Client: The target is a bacterial GIY-YIG domain-containing protein: MFYTYILASKRNGTLYIGVTNNLERRIYEHKNNLIPGFTLKYNIYLLVYYEQIPEINTAIKREKQLKKWNRKWKLDLIERVNPNWNDLSLNWIPASAGMTERENDNGIGF

The starting binder is a nanobody: QVQLQESGGGLVQPGGSLRLSCAASGFTDRFASTNWVRQAPGEGREWVSSIFLNDGSIYYADSVKGRFTIARDNVKNTLYLLMDSLKSDDTAVYYCARSIGFPLLNDDPPASWGQGTQVTVSS

Here is the predicted structure of the unmutated complex.
Amino acid sequence: MFYTYILASKRNGTLYIGVTNNLERRIYEHKNNLIPGFTLKYNIYLLVYYEQIPEINTAIKREKQLKKWNRKWKLDLIERVNPNWNDLSLNWIPASAGMTERENDNGIGF
Amino acid sequence: QVQLQESGGGLVQPGGSLRLSCAASGFTDRFASTNWVRQAPGEGREWVSSIFLNDGSIYYADSVKGRFTIARDNVKNTLYLLMDSLKSDDTAVYYCARSIGFPLLNDDPPASWGQGTQVTVSS
């Protein structure tokens, strides 16, 4: 399973678009400053949108299409599915019973 | 609430063609895509193709690429799946679904689904 995702610095802030085969690990890496470049430089780490995509070539094509979108279209997409600009990574449920997610924990969704 | 109705299924010989229709009615929803998904007897759901509302971008599963074509008639509010070079492996119930993104195949998405149309590639 593959994911395209959008990070934001804040509501209506700077956006970053990525693709990964492991969304949870990739967001952990972003939030812990393990990925050098644009997102680290501008503090872009809120997960505001993502899609699950079953095929890698489709995920890559989708990422490229999203990167070509004007800003208004990206904002409309985010607000259609996440009007409050919540950090969607804060609501993830552990894969095994009794496990508690503690990294970047804001107390939401666990 | 949007309602979806599939039609155009039937029995066809291998190598044949069909056109499926997905007619939408009702009010605007919050979904960003319209999708074709199929399910063969005793199998899970398989994503077939998608079209996204904002830019009209179109995606096909590898198993149907080059044989199936998605088309849209915005006046009739109808999405089509044009299926050519049909194989026995294409036998399934075909569903039209509206989703936030690509459809979740494991059965708990906030999506609007049609009732499906049977496609049978002969024996």
């Amino acid at each position: 399973m593959f994911y395209t995702y959008i990070l934001a610095s804040k509501r209506n802030g700077t956006l970053y678009i990525g693709v990964t085969n492991n969304l949870e690990r990739r967001i952990y890496e972003h939030k812990n400053n393990l990925i050098p470049g644009f997102t680290l430089k501008y503090n872009i780490y809120l997960l505001v949108y993502y899609e699950q995509i079953p095929e890698i070539n489709t995920a890559i094509k989708r990422e490229k299409q999203l990167k070509k979108w004007n800003r208004k279209w990206k904002l409309d997409l985010i607000e259609r599915v996440n009007p409050n600009w919540n950090d969607l990574s804060l609501n993830w449920i552990p894969a095994s019973a009794g496990m508690t997610e503690r990294e970047n924990d804001n107390g939401i969704g666990f | 609430q949007v309602q979806l109705q599939e039609s155009g299924g039937g029995l066809v010989q291998p190598g044949g063609s069909l056109r499926l229709s997905c007619a939408a009615s009702g009010f605007t929803d919050r979904f960003a895509s319209t999708n074709w998904v199929r399910q063969a007897p005793g199998e899970g759901r398989e994503w077939v193709s998608s079209i996204f509302l904002n830019d009209g971008s179109i995606y096909y599963a590898d198993s149907v690429k080059g044989r199936f074509t998605i088309a849209r008639d915005n006046v009739k509010n109808t999405l089509y799946l044009l299926m050519d070079s049909l194989k026995s492996d294409d036998t399934a119930v075909y569903y039209c679904a509206r989703s936030i993104g690509f459809p979740l195949l494991n059965d708990d998405p906030p999506a609007s689904w049609g009732q499906g149309t049977q496609v049978t590639v002969s024996s």

How does it sit?

Consultant: All structures and binding effects here are computed estimates, untested by experiment. Numbering is sequential along each chain, with no antibody scheme.

In CDR2, binder Y59 lies against target T58, K61 and R62, while binder N54 and D55 meet target W69. CDR1 reaches target R80, and CDR3 places F102 against target I53, T58 and R62. Framework W47 covers target P54 and T58.

Client: How would the binder fare with D to N at position 55 and Y to Q at position 59?

Consultant: Likely far worse than the start, our baseline. Binder D55 hydrogen-bonds to target W69 and touches W73, while binder Y59 supplies a broad ring. The substitutions remove a charge and that ring, but the variant has no reliable placement, and their effects cannot be separated.

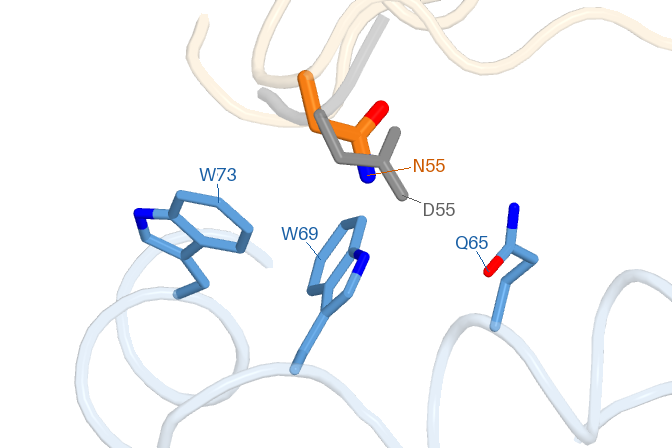
D to N at position 55, overlaid on the earlier pose near target Q65, W69 and W73, with the old side chain gray, the new orange and target residues blue. The close-ups each come from a single predicted structure, whose polar contacts are dashed; the description keeps to bonds found in a majority of the models.

Client: Better, worse or a tie for F to W at position 102 with L to S at position 104?

Consultant: Worse, by prediction. In the baseline, these CDR3 residues cover target Q52, I53, T58 and R62. The variant's pose is uncertain; tryptophan may be too bulky, or serine too small to replace leucine against target Q52.

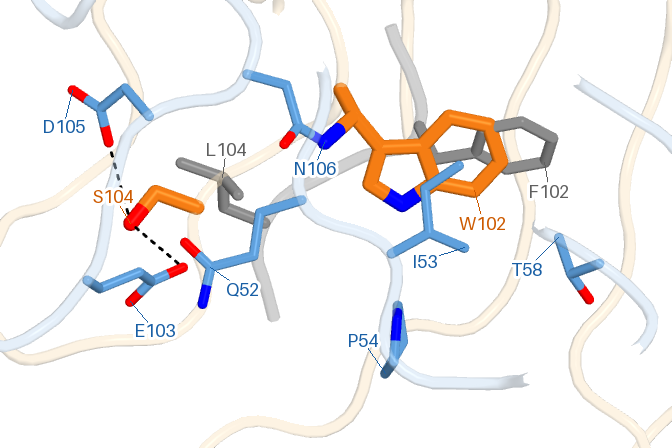
F to W at position 102 and L to S at position 104, with target residues including Q52, I53 and T58.

Client: What is the net effect of G to W at position 101?

Consultant: A large predicted loss. This CDR3 glycine only grazes target Y49 and E51. No dependable pose emerges, but the loop may need glycine's small size or flexibility.

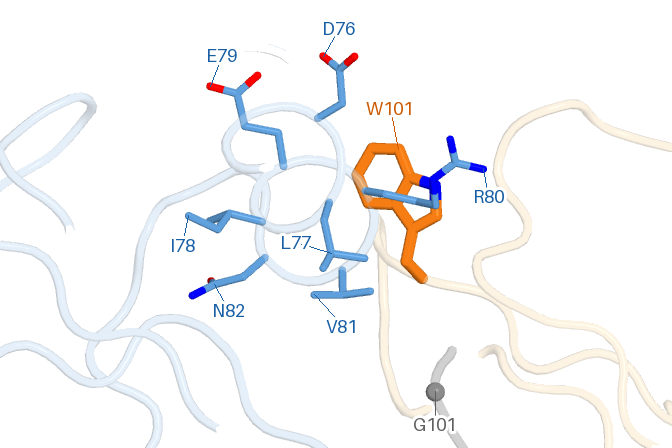
G to W at position 101, overlaid on the earlier pose, with target D76 through N82.

Client: What is Y to E at position 59 likely to do to binding?

Consultant: Likely diminish it sharply. An acid might seem suited to target K61 and R62, yet no convincing complex results. Their long side chains may favor lying against a ring over simple charge pairing.

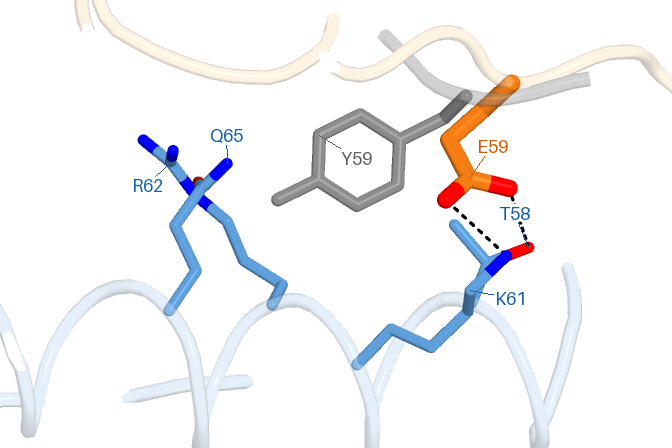
Y to E at position 59, with target T58, K61, R62 and Q65.

Client: Does N to I at position 54 give better affinity?

Consultant: Yes, far better predicted affinity, and this becomes the baseline. Asparagine touches target W69, whereas isoleucine reaches both W69 and W73. A branched hydrocarbon plausibly suits those aromatic surfaces better than a polar amide.

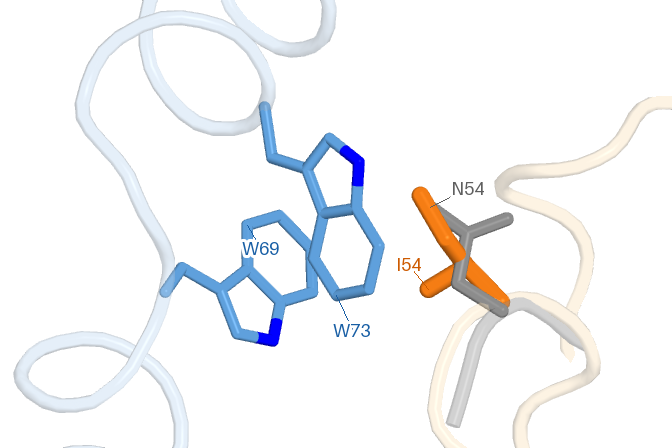
N to I at position 54, with the old binder overlaid on the new pose beside target W69 and W73.

Client: How would I to L at position 58 with Y to R at position 59 fare?

Consultant: Likely far worse than the baseline. Binder I58 makes a backbone hydrogen bond to target K61, which leucine could in principle keep. Arginine replaces the ring with positive charge near target K61 and R62, a possible cause, though the pose is unresolved and neither substitution is isolated.

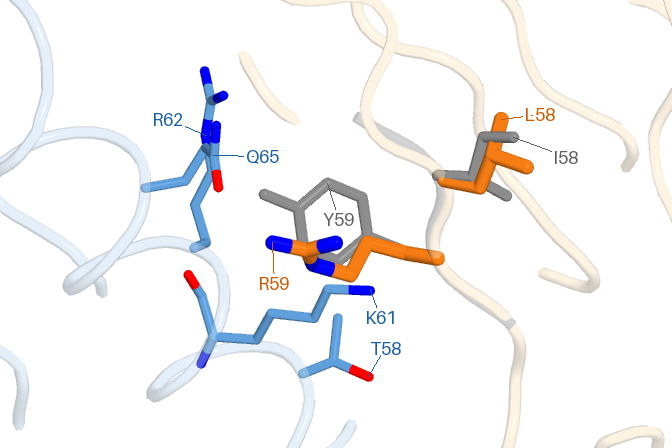
I to L at position 58 and Y to R at position 59, overlaid on the earlier pose near target T58, K61 and R62.

Client: How would you tag T to M at position 34 with P to S at position 109: better, worse or tie?

Consultant: Better in the predictions, so both join I54 in the baseline. Neither position 34 in CDR1 nor 109 in CDR3 steadily contacts the target, before or after, so contacts do not explain the gain.

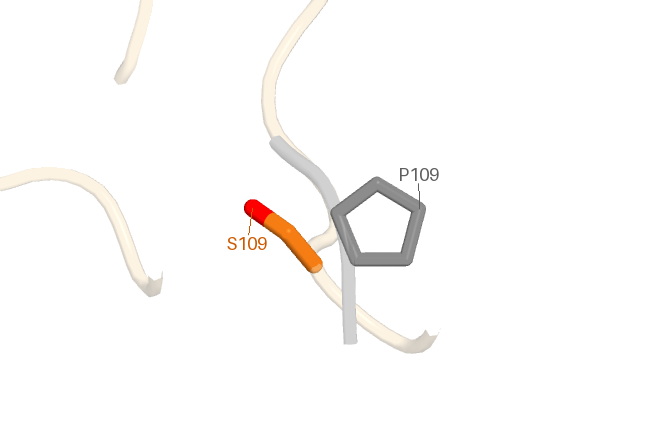
P to S at position 109, with no target residue close enough to draw.

Client: What is the net result of I to W at position 58 with Y to E at position 59?

Consultant: A large computed loss. Binder E59 touches target T58 and forms a salt bridge with K61, but loses R62. The binder also gives up hydrogen bonds from positions 58 and 55, along with W47's contact with target T58 and S57's with target Q65. One charge pair apparently cannot compensate.

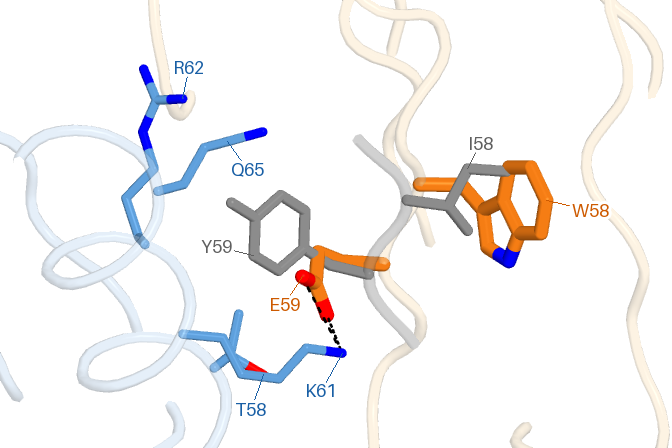
I to W at position 58 and Y to E at position 59, with target T58, K61 and R62.

Client: What should Y to R at position 59 with P to D at position 110 do to binding?

Consultant: Likely weaken it greatly. Binder R59 keeps target T58 and K61 but loses R62, while CDR3 position 110 has no stable contact either way. Binder S57 trades packing for a hydrogen bond to target Q65, and binder F102 gains target P54, but the hydrogen bonds to target W69 and K61 disappear. Tyrosine may help seat the whole of CDR2.

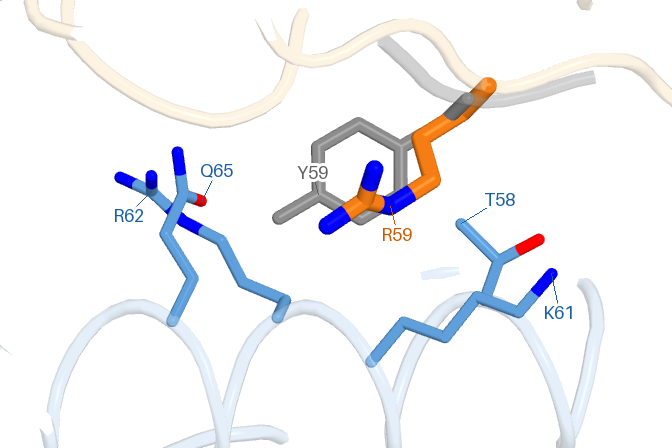
Y to R at position 59, with target T58, K61, R62 and Q65.

Client: Does affinity improve with R to T at position 30 and F to N at position 31?

Consultant: No, predicted affinity is far poorer. In the current baseline, binder R30 forms a salt bridge with target D76, despite nearby K72, and binder F31 nestles among target W69, D76, L77 and R80. The variant cannot be placed reliably; losing the charge, the ring or both could be responsible.

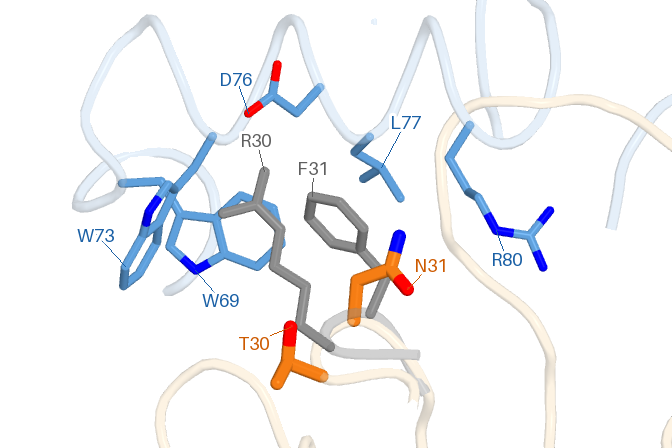
R to T at position 30 and F to N at position 31, overlaid on the earlier pose near target W69, D76 and R80.

Client: How would the binder do with F to L at position 102?

Consultant: Likely far worse. Phenylalanine rests against target I53, T58 and R62, while leucine holds no lasting contact. Hydrophobicity alone seems insufficient without the ring's shape and reach.

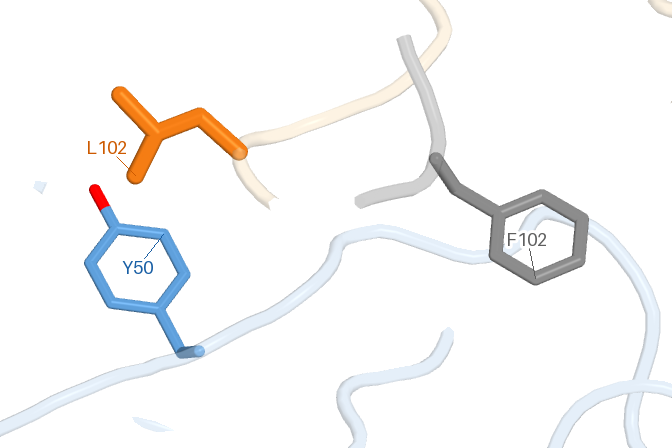
F to L at position 102, with the old binder overlaid on the new pose and target Y50 drawn.

Client: Is G to L at position 101 better, worse or a tie?

Consultant: Far worse, as modeled. Glycine skims target Y49, E51 and R62. Leucine settles against Y49, but binder L104 loses target Q52. As with tryptophan, added bulk may displace CDR3.

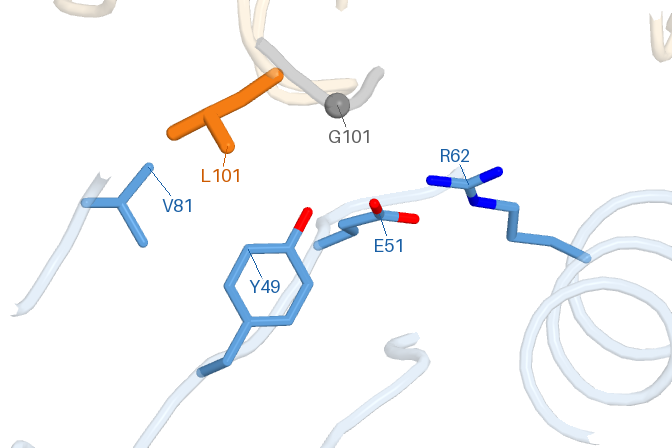
G to L at position 101, with target Y49, E51, R62 and V81.

Client: What is the net effect of F to V at position 31 with Y to W at position 59?

Consultant: A large expected loss, with no trustworthy pose. Valine offers less surface to the target patch around L77, and tryptophan may fit poorly against target T58, K61 and R62. This trial cannot apportion the loss.

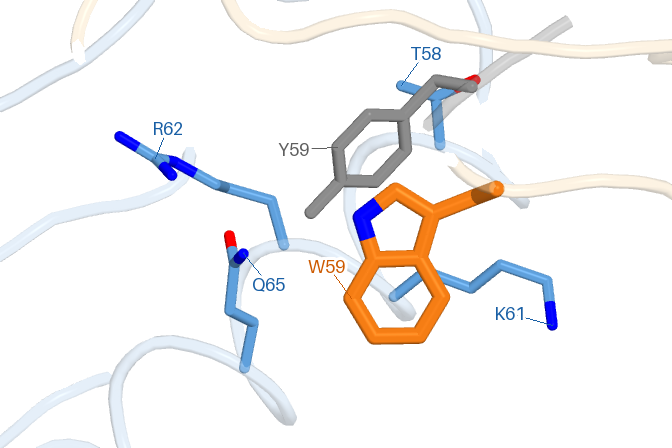
Y to W at position 59, with target T58, K61, R62 and Q65.

Client: What are R to S at position 30 and D to Y at position 55 likely to do?

Consultant: Likely reduce binding severely. They remove the side chains that pair with target D76 and hydrogen-bond to target W69. Either could matter, as the variant's placement is uncertain.

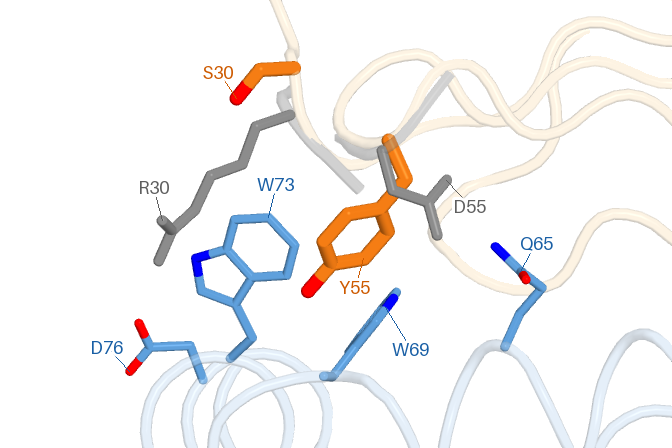
R to S at position 30 and D to Y at position 55, overlaid on the earlier pose near target W69, W73 and D76.

Client: Does I to W at position 58 alone improve affinity?

Consultant: No, predicted affinity is about equal, so the baseline stays. The hydrogen bond to target K61 uses the backbone and survives. This points to E59 as the main liability when those substitutions are paired.

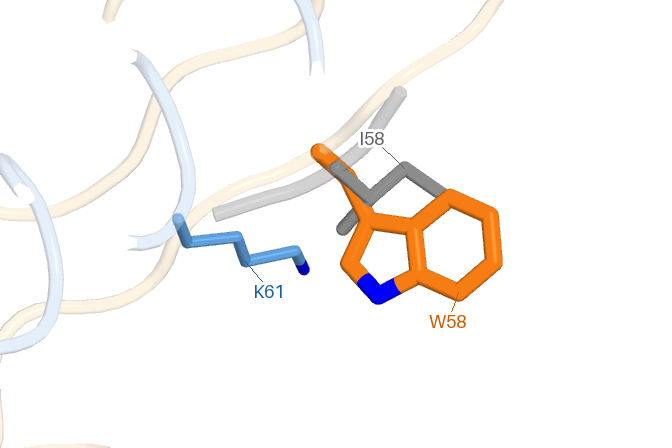
I to W at position 58, with target K61.

Client: How would I to R at position 58 with P to M at position 110 compare?

Consultant: Likely on par with the baseline, and neither is kept. The backbone bond to target K61 persists, and binder position 110 still makes no regular contact, which may explain the tolerance.

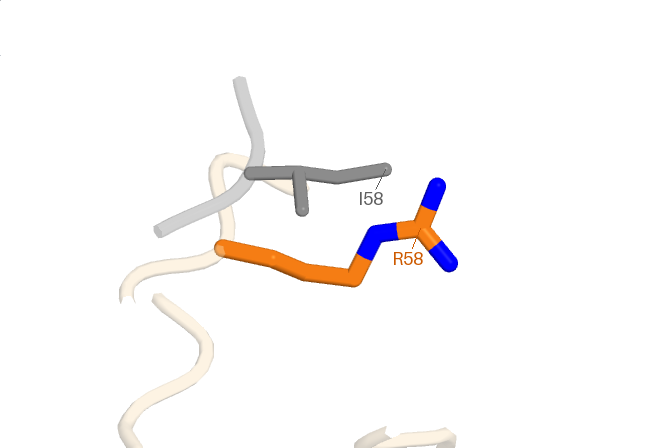
I to R at position 58, with no target residue near enough to show.

Client: Better, worse or a tie for I to W at position 54 with I to Y at position 58?

Consultant: Worse, the predictions say. Binder W54 still meets target W69 and W73, binder Y58 keeps the backbone bond, and binder D55 gains packing against target W69. These contacts leave the decline unexplained, though position 58's tolerance suggests that tryptophan fits position 54 less well.

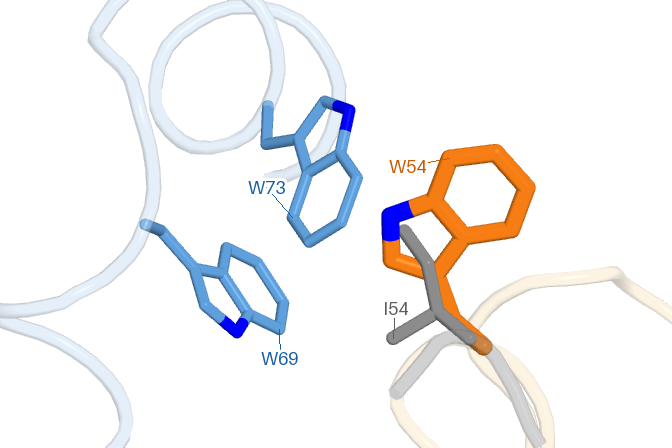
I to W at position 54, with target W69 and W73.

Client: What net change comes from S to A at position 57?

Consultant: Essentially none is predicted, so serine stays. This CDR2 residue leans on target Q65, which alanine only brushes, suggesting that the contact contributes little.

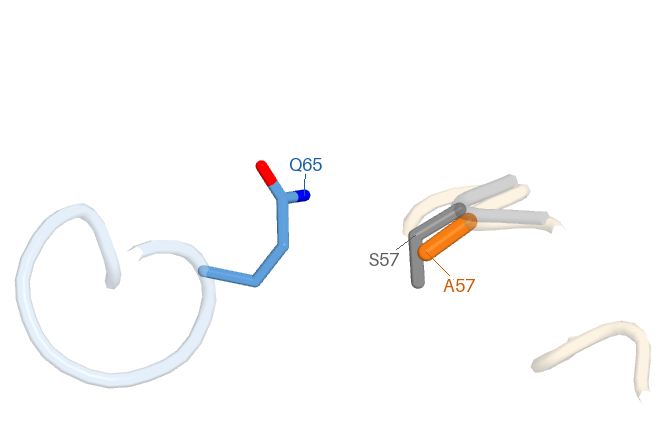
S to A at position 57, with target Q65.

Client: Which design ranks best overall?

Consultant: The one with N to I at position 54, T to M at position 34 and P to S at position 109. It is predicted to bind far better than the start, with a confidently modeled interface.

Its sequence is: QVQLQESGGGLVQPGGSLRLSCAASGFTDRFASMNWVRQAPGEGREWVSSIFLIDGSIYYADSVKGRFTIARDNVKNTLYLLMDSLKSDDTAVYYCARSIGFPLLNDDSPASWGQGTQVTVSS

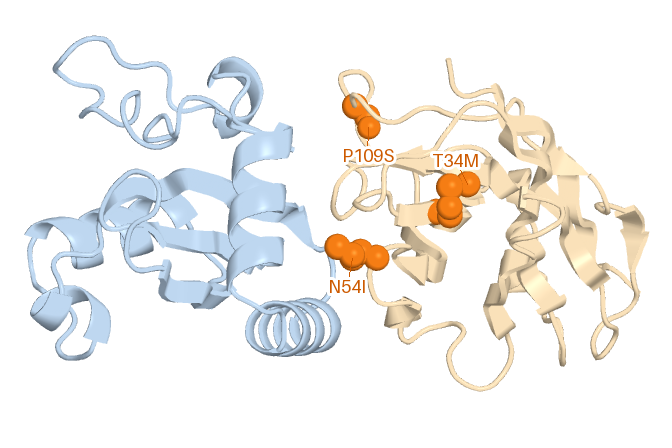
The final complex, with the target pale blue, the binder pale orange and side chains that differ from the start as orange spheres.

Client: What does this target want from a binder?

Consultant: The predictions favor a medium-sized hydrophobic residue, isoleucine, at binder position 54 against target W69 and W73. They favor the rings of binder Y59 and F102 around target T58 and R62, with glycine at binder position 101.

They also support keeping the binder's positive R30, aromatic F31 and hydrogen-bonding D55, plus M34 and S109, though that evidence comes only from paired substitutions. Binder position 58 accepts varied side chains while its backbone bond holds, and position 57 tolerates alanine.

In the binder, the predictions argue against charge at 59, bulk at 101 and leucine at 102, and more tentatively against tryptophan at 54, 59 or 102.